Nanobody variants against an HPr domain protein

The surface this nanobody covers has three parts: a short helix rich in leucine and other nonpolar residues, a beta strand beside it, and a histidine-bearing loop that leads into another helix. It belongs to an HPr domain-containing protein from Eubacteriales.

The target sequence is: MRSCKVQVKNPTGLHLRPAGNLCKEALKYKSMVTFNFNGGTANAKSVLSVLGACVKCGDEIELVCEGEDEEKALETLTSFIESGLGE

The starting nanobody is: EVQLVESGGGLVQPGGSLTLSCAASGFTVSGLASAWYRQAPGKKRELVAGILRGGRTVYMDSVKGRFTISRDNAKNSVYLQMNSLRAEDTAVYYCATLLERRRGGRYDFGNVLWGQGTLVTVSS

Folding the sequences together gives this model.
Amino acid sequence: MRSCKVQVKNPTGLHLRPAGNLCKEALKYKSMVTFNFNGGTANAKSVLSVLGACVKCGDEIELVCEGEDEEKALETLTSFIESGLGE
Amino acid sequence: EVQLVESGGGLVQPGGSLTLSCAASGFTVSGLASAWYRQAPGKKRELVAGILRGGRTVYMDSVKGRFTISRDNAKNSVYLQMNSLRAEDTAVYYCATLLERRRGGRYDFGNVLWGQGTLVTVSS
Repeated sequence: MRSCKVQVKNPTGLHLRPAGNLCKEALKYKSMVTFNFNGGTANAKSVLSVLGACVKCGDEIELVCEGEDEEKALETLTSFIESGLGE
Repeated sequence: EVQLVESGGGLVQPGGSLTLSCAASGFTVSGLASAWYRQAPGKKRELVAGILRGGRTVYMDSVKGRFTISRDNAKNSVYLQMNSLRAEDTAVYYCATLLERRRGGRYDFGNVLWGQGTLVTVSS
């Protein structure tokens, strides 16, 4: 299991479009991809779960990857989030 | 046992309308986030519309103004009203609900319950 804290900089936070982009990228990995936020846990492979966490612009999340490709997943997804999730 | 059952799919002409229904059993949808997803042939499943815990709704851009998601707590059901249907709306539509579990006074949003899907075909 590997984890990293990362700030969401999207103006709308993890709203529909950035949530969908995160989910699409996370689905490329075999590892479980979740994140912790404000005492809760969300599944990054589910757009509905990501929306339910209500992450806003400037919020910090703790990305967690666990599985065979956990290191690659964490590295790529952290970079993707830092770059604005394609926005 | 918890379950979501979709209904209302079918064949419809372009410009037509359909109402999809999603009946929940074994749990209540009141206060939960629910959504409609769709999957077209050869494409990945995508969220079409969602209704969050407080009743706030979200829609993908291509369906805004044409589709309306709603929740009827008395009937324990979620609906998708689809108007001005287009050929590109052809897909299997799935109902999903985020089953919440509490952990340390916060919700665990990791559990999504899915229905089996209902086919919508928009064709002349």

Every structure and binding outcome here is computed, and none is measured. Residues are numbered sequentially along each chain, without an antibody numbering scheme. Each mutant carries one or more swaps in the nanobody and is compared with the parent, the best design up to that point.

The first mutant is F109D, in the CDR3 loop. Phe109 rests against the target's Ala42 and Ala53, while its backbone hydrogen-bonds to the target's Thr41 and Ser49. Predicted binding is weaker, and the mutant cannot be placed reliably on the target. A likely reason is the cost of burying a negative charge beside nonpolar alanines.

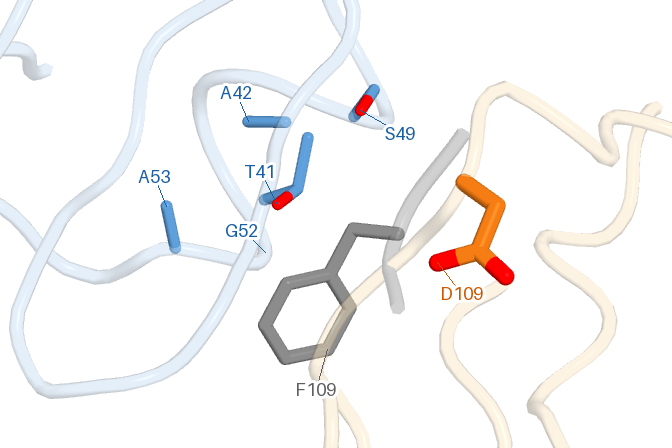
F109D laid onto the parent's pose, with the old side chain gray, the new one orange, and target residues Thr41, Ala42, Ser49, Gly52 and Ala53 blue. In every panel, a dashed line is a polar contact in that particular model; only those that persist from model to model count as bonds in the text.

D108Q/F109N replaces the same phenylalanine along with Asp108, which grazes the target's Thr41. The pair ranks about level with the parent, which stays. Gln108 remains peripheral. Asn109 keeps the backbone bond to the target's Thr41, packs against Thr41 and Ala42, and hydrogen-bonds to Ser49, while the nanobody's Tyr37 loses its packing on the target's Leu48. Neutral polar contacts may make up for the missing ring, though the two swaps cannot be separated.

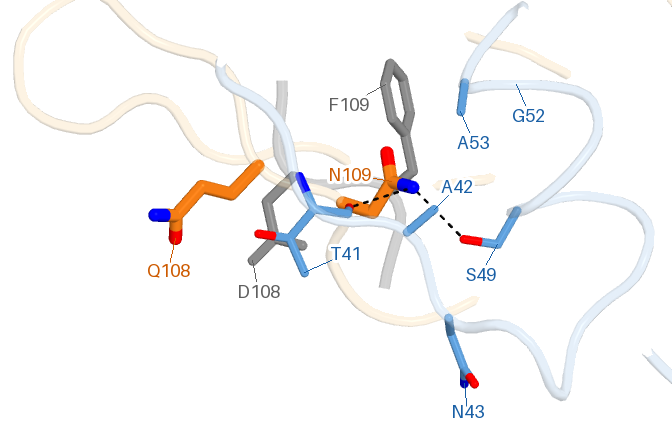
D108Q/F109N with target residues including Thr41, Ala42, Ser49 and Ala53.

R106S/Y107N changes two CDR3 residues that brush the target, Arg106 at Gly39 and Gly40, and Tyr107 at Gly40 and Thr41. Predicted binding is essentially unchanged, and the parent is kept. Ser106 has no lasting contact, but Asn107 makes a backbone-to-backbone hydrogen bond with the target's Thr41. The nanobody's Tyr37 again stops packing against the target's Leu48, so gains and losses may cancel.

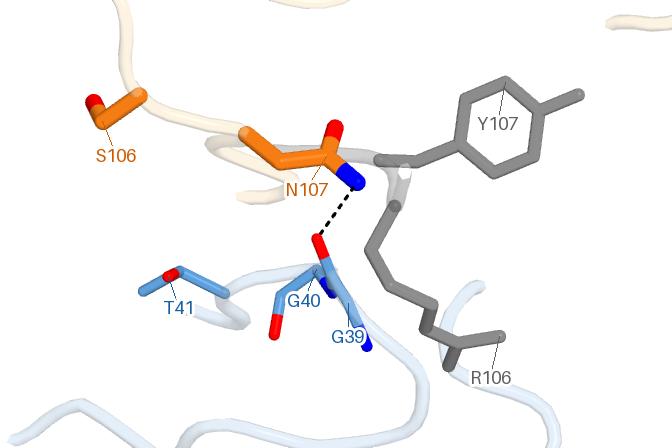
R106S/Y107N near target Gly39, Gly40 and Thr41, with the parent laid onto the mutant's pose.

A35K moves to CDR1, where the methyl group of Ala35 sits against the target's Leu48. The mutant ranks far lower, and no dependable pose emerges. Lysine is long and charged, and it probably finds neither room nor a polar partner against this leucine.

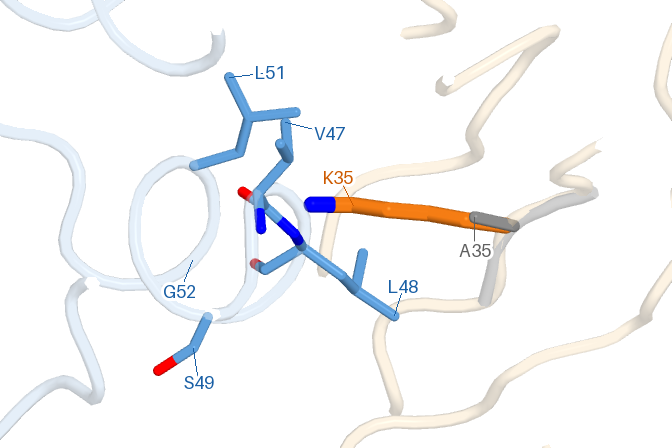
A35K laid onto the parent's pose, beside target Val47, Leu48, Ser49, Leu51 and Gly52.

A35L puts a hydrophobic side chain in place of the same alanine, facing the target's Leu48. It underperforms the parent in silico by a wide margin, and its placement is uncertain. Since leucine suits a nonpolar partner chemically, size looks like the problem it shares with lysine.

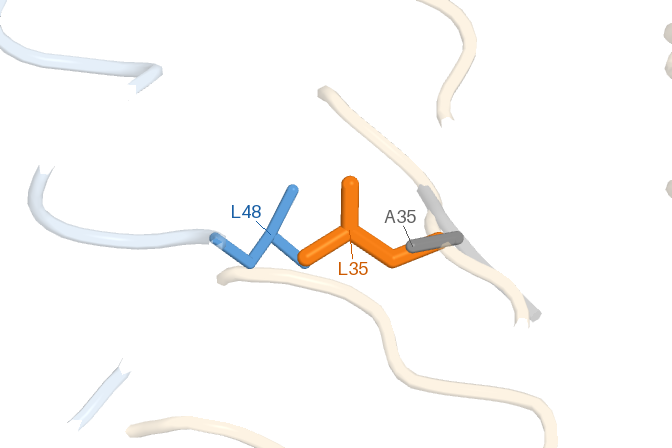
A35L laid onto the parent's pose, next to target Leu48.

L98Q/F109Y alters two CDR3 contacts. Leu98 lies against the target's Leu48 and Ser49, and Phe109 against its Ala42 and Ala53. Predicted binding is weaker, with no trustworthy complex to inspect. Both swaps bring polar groups to mostly nonpolar contacts, where shedding water may go unrewarded, and either could be responsible.

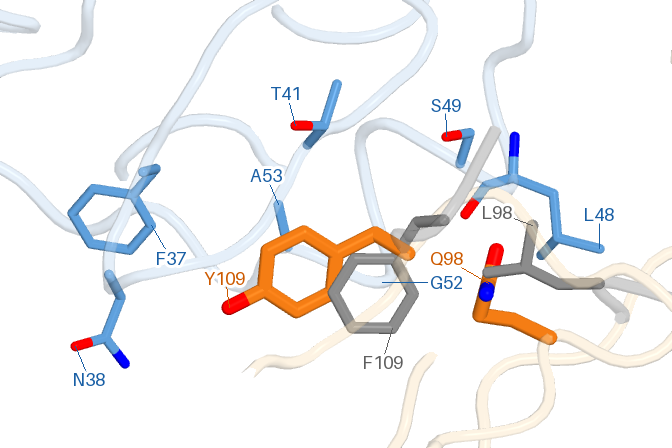
L98Q/F109Y with target residues including Thr41, Leu48, Ser49 and Ala53.

Y107T exchanges the CDR3 tyrosine that skims the target's Gly40 and Thr41 for threonine. This mutant ranks higher and becomes the parent. Thr107 forms backbone-to-backbone hydrogen bonds with the target's Gly39 and Thr41. Threonine branches close to the main chain and favors an extended shape, so it may help CDR3 line up along the target's strand. A side chain can matter through the backbone shape it encourages.

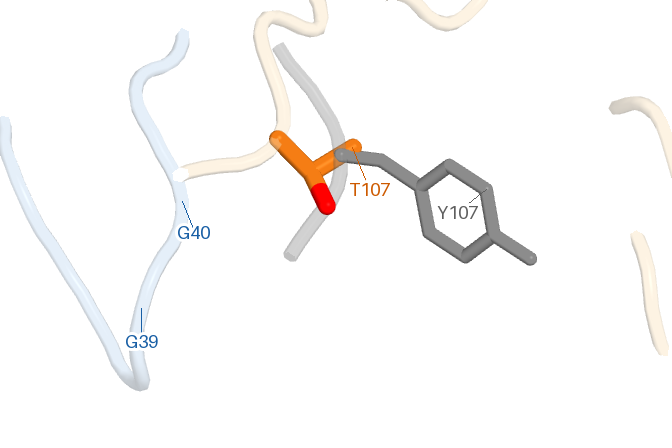
Y107T beside target Gly39 and Gly40.

A35V adds just two methyl groups to the alanine that meets the target's Leu48. Predicted binding is much weaker than for the new parent, and the model settles on no clear pose. Even this modest enlargement seems to exceed the space available.

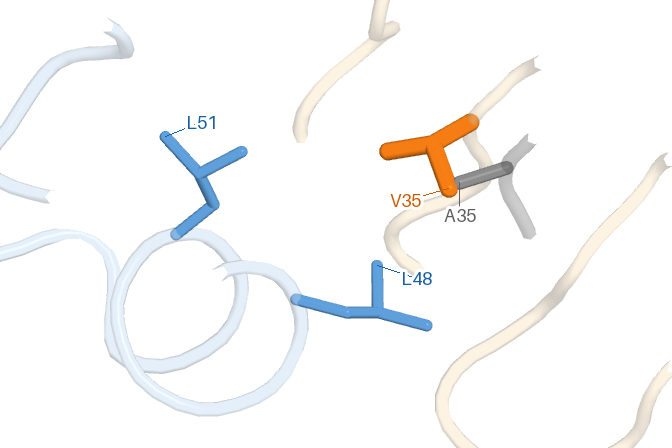
A35V with target Leu48 and Leu51.

L98S changes Leu98 alone, at its contact with the target's Leu48 and Ser49. The mutant ranks far below the parent and has no reliable docking position. Serine is short and polar, so it probably leaves the target's leucine without a nonpolar partner on this side.

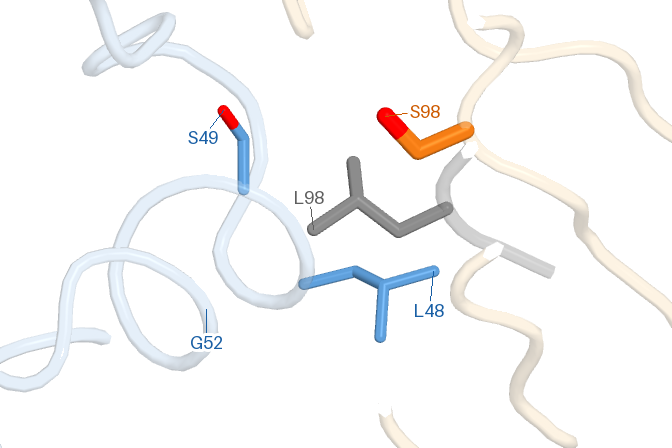
L98S with target Leu48, Ser49 and Gly52.

F109S removes a ring that, in the current parent, lies over the target's Gly40, Thr41 and Ala42. It underperforms in silico. Ser109 keeps the backbone pairing with the target's Thr41 and adds a side-chain hydrogen bond to that backbone, but the packing and the bond to the target's Ser49 disappear. The nanobody's Thr107 also loses its bond to the target's Gly39. The new polar contact apparently does not repay these losses.

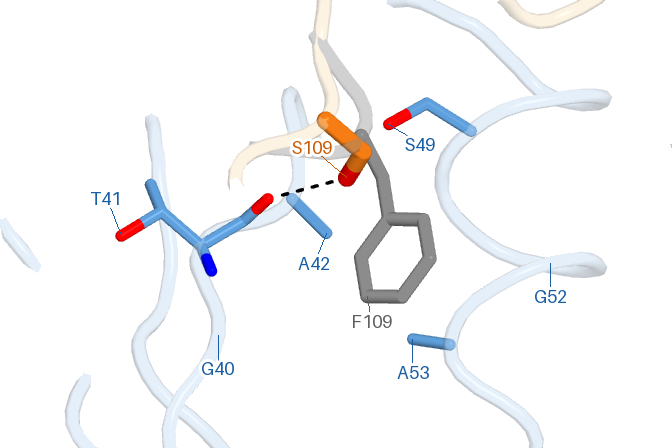
F109S among target residues including Gly40, Thr41, Ala42 and Ser49.

V58Y enlarges a CDR2 valine that only just reaches the target's Leu51. Predicted binding is far weaker. Tyr58 does pack against the target's Leu16 and Leu51, so the contacts do not explain the drop. Touching more of the target is no guarantee of a higher rank.

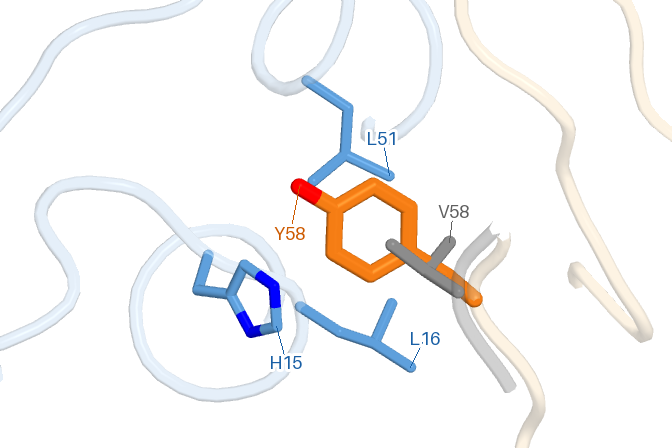
V58Y with target His15, Leu16 and Leu51.

F109V puts a small nonpolar residue where the ring covers the target's Gly40, Thr41 and Ala42. The mutant ranks lower. Val109 retains the backbone bond to the target's Thr41 and the packing on Ala42, but loses the bond to Ser49. Elsewhere, the nanobody's Leu52 gains packing on the target's Leu51. Hydrophobicity alone seems insufficient at position 109, and valine may lack the shape to span strand and helix.

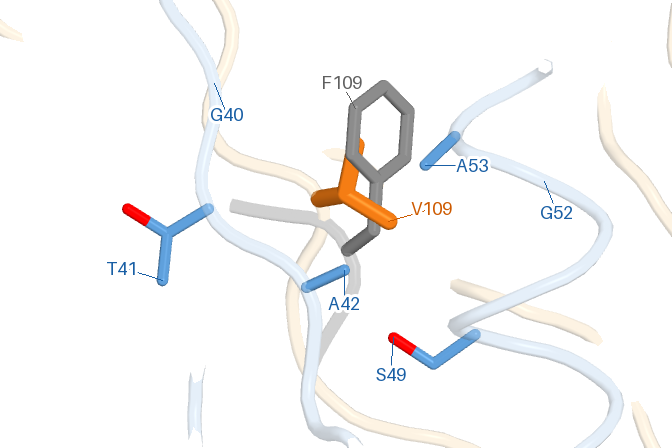
F109V among target residues including Thr41, Ala42, Ser49 and Ala53.

L52G/R106K combines swaps in CDR2 and CDR3. Leu52 lightly contacts the target's Leu51, while Arg106 now packs against and hydrogen-bonds to the target's Asn36. The pair underperforms heavily in silico and yields no convincing pose. Glycine may loosen CDR2, or lysine may fail to reproduce arginine's contacts, but this mutant cannot tell those explanations apart.

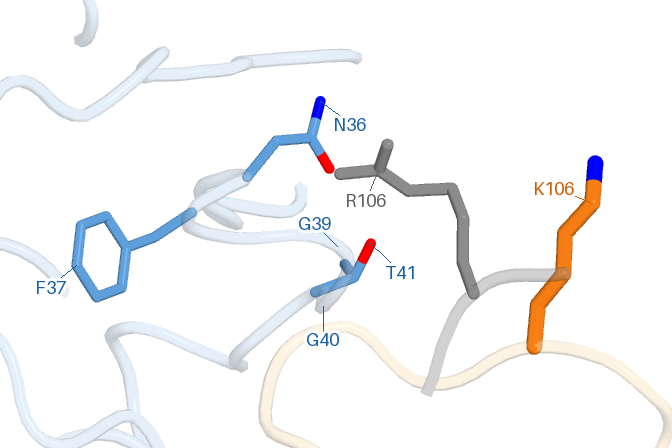
The R106K swap laid onto the parent's pose, near target Asn36, Phe37, Gly39, Gly40 and Thr41.

R101E/D108H changes two charged CDR3 residues. Arg101 has no persistent contact with the target, and Asp108 grazes its Thr41. Predicted binding is stronger, so both swaps join Y107T in the parent. Glu101 makes no steady contact either, while His108 packs against the target's Thr41 and the nanobody's Phe109 ceases to. The histidine ring may cover that threonine well, but the shift in the loop's charges could also contribute.

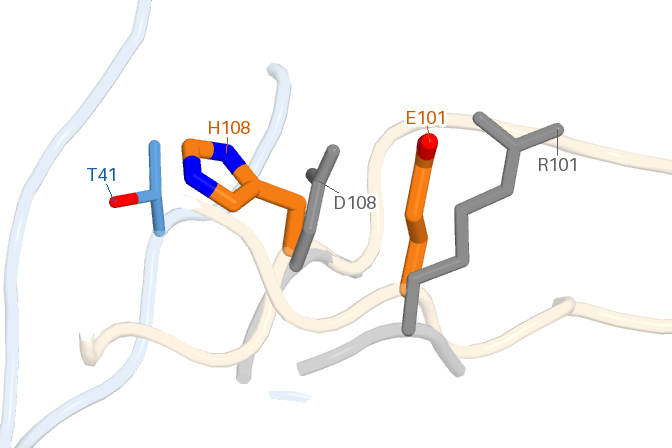
R101E/D108H with target Thr41.

F109L replaces a phenylalanine that now packs against the target's Gly40, with backbone bonds to its Thr41 and Ser49. The mutant outperforms the parent in silico and takes its place. Leu109 preserves those hydrogen bonds and packs against the target's Ala53 instead. Longer than valine and less bulky than phenylalanine, leucine plausibly reaches the helix while letting the backbone stay paired with the strand.

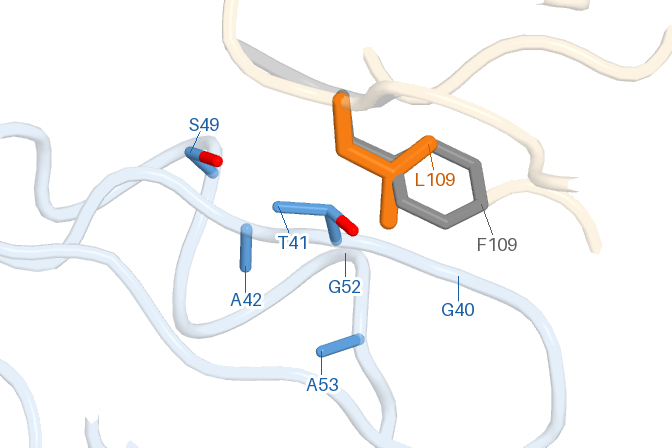
F109L among target residues including Gly40, Thr41, Ser49 and Ala53.

Y59A/L109D trims Tyr59, a CDR2 residue at the fringe of the target's Leu16, and replaces the leucine resting on the target's Ala53. It ranks far lower. Ala59 stays in marginal contact, while Asp109 packs against and hydrogen-bonds to the target's Ser49, giving up Thr41 and Ala53. The nanobody's framework residues Tyr37 and Leu47 also lose their hold on the target's Leu48. Aspartate is a reasonable suspect given F109D, though Y59A may add to the damage.

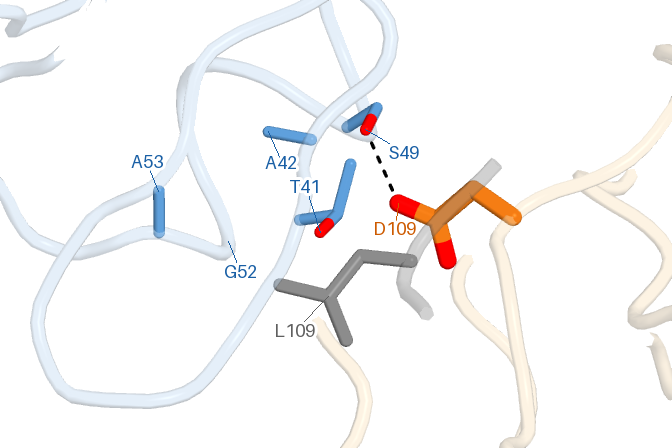
The L109D swap with target Thr41, Ala42, Ser49, Gly52 and Ala53.

A35W brings the largest side chain to the spot where alanine meets the target's Leu48. Predicted binding is much weaker, and no well-defined complex forms in the model. Tryptophan, lysine, leucine and valine differ in chemistry but are all bigger than alanine, which points to crowding as the common cause.

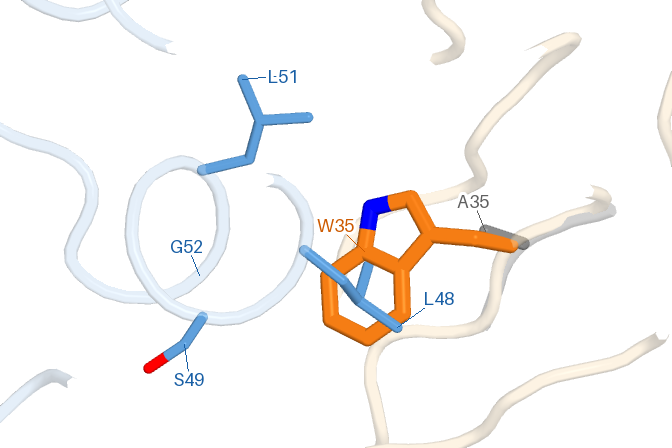
A35W laid onto the parent's pose, beside target Leu48, Ser49, Leu51 and Gly52.

A33P changes a CDR1 alanine in glancing contact with the target's Leu48. The mutant ranks lower. Pro33 only brushes the target's Leu48 and Gly52, so the contacts offer little explanation. Proline restricts the backbone and lacks an amide hydrogen, which may disturb the local shape of CDR1.

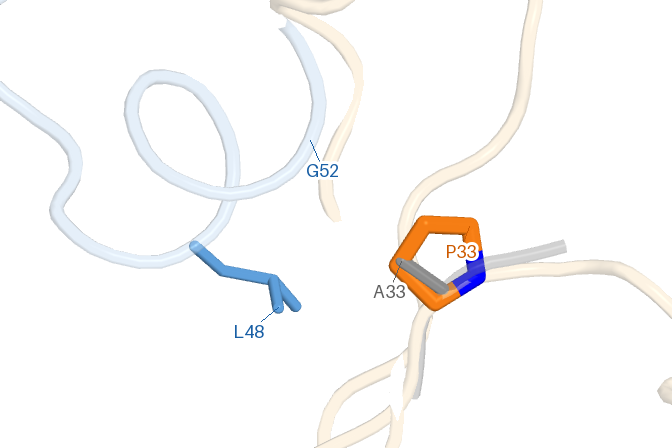
A33P with target Leu48 and Gly52.

S34G/Y59I alters two residues with little direct contact: Ser34 in CDR1 skims the target's Leu48, and Tyr59 in CDR2 its Leu16. The pair underperforms by a large margin in silico, leaving the pose unresolved. Either residue might support the nanobody's own fold, and glycine could loosen the backbone next to Ala35, but neither swap is tested alone.

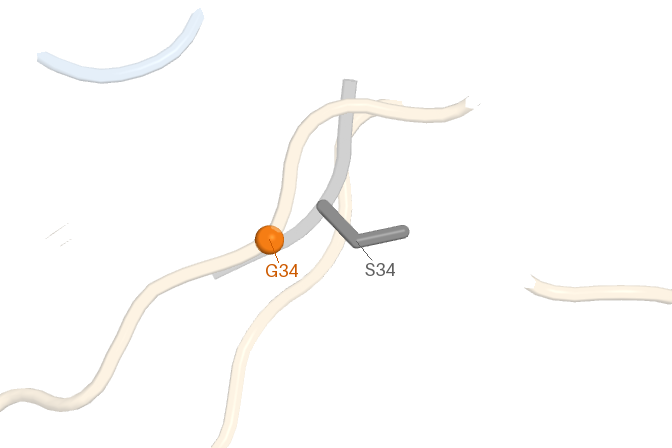
The S34G swap, with no target residue close enough to be drawn.

The best design overall carries R101E/Y107T/D108H/F109L. It ranks far higher than the start, and its interface is predicted with confidence.

Its sequence is: EVQLVESGGGLVQPGGSLTLSCAASGFTVSGLASAWYRQAPGKKRELVAGILRGGRTVYMDSVKGRFTISRDNAKNSVYLQMNSLRAEDTAVYYCATLLEERRGGRTHLGNVLWGQGTLVTVSS

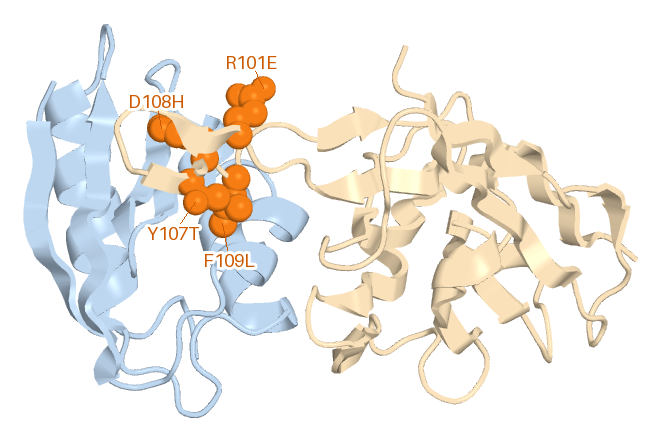
The whole final complex, with the target pale blue, the nanobody pale orange, and the side chains that differ from the start as orange spheres.

Against this target, the predictions favor a close, mostly nonpolar fit around its Leu48. The nanobody supplies this with Ala35, Tyr37, Leu47 and Leu98, and Tyr37 also hydrogen-bonds to that target residue's backbone. Position 35 does best as alanine, since every larger residue tried ranks far lower, and position 98 does best as leucine. Around this center, the nanobody's Leu52, Val58 and Arg106 pack against the target's Leu51, His15 and Asn36 respectively, and its Asp61 forms a salt bridge with the target's Arg17.

The predictions also favor a CDR3 whose backbone pairs with the target's Gly39 and Thr41. Threonine suits position 107, and histidine at 108 does well in company with glutamate at 101. Position 109 links the target's strand to its helix and does best with leucine. Phenylalanine is workable there, as is asparagine alongside Gln108, while serine, valine and aspartate rank lower.

The swaps to avoid, on these predictions, are added bulk at 35, a small polar residue at 98, negative charge at 109, tyrosine at 58 and proline at 33. Glycine at 34 or 52 and replacements for Tyr59 also call for caution, although the evidence against them comes only from paired swaps.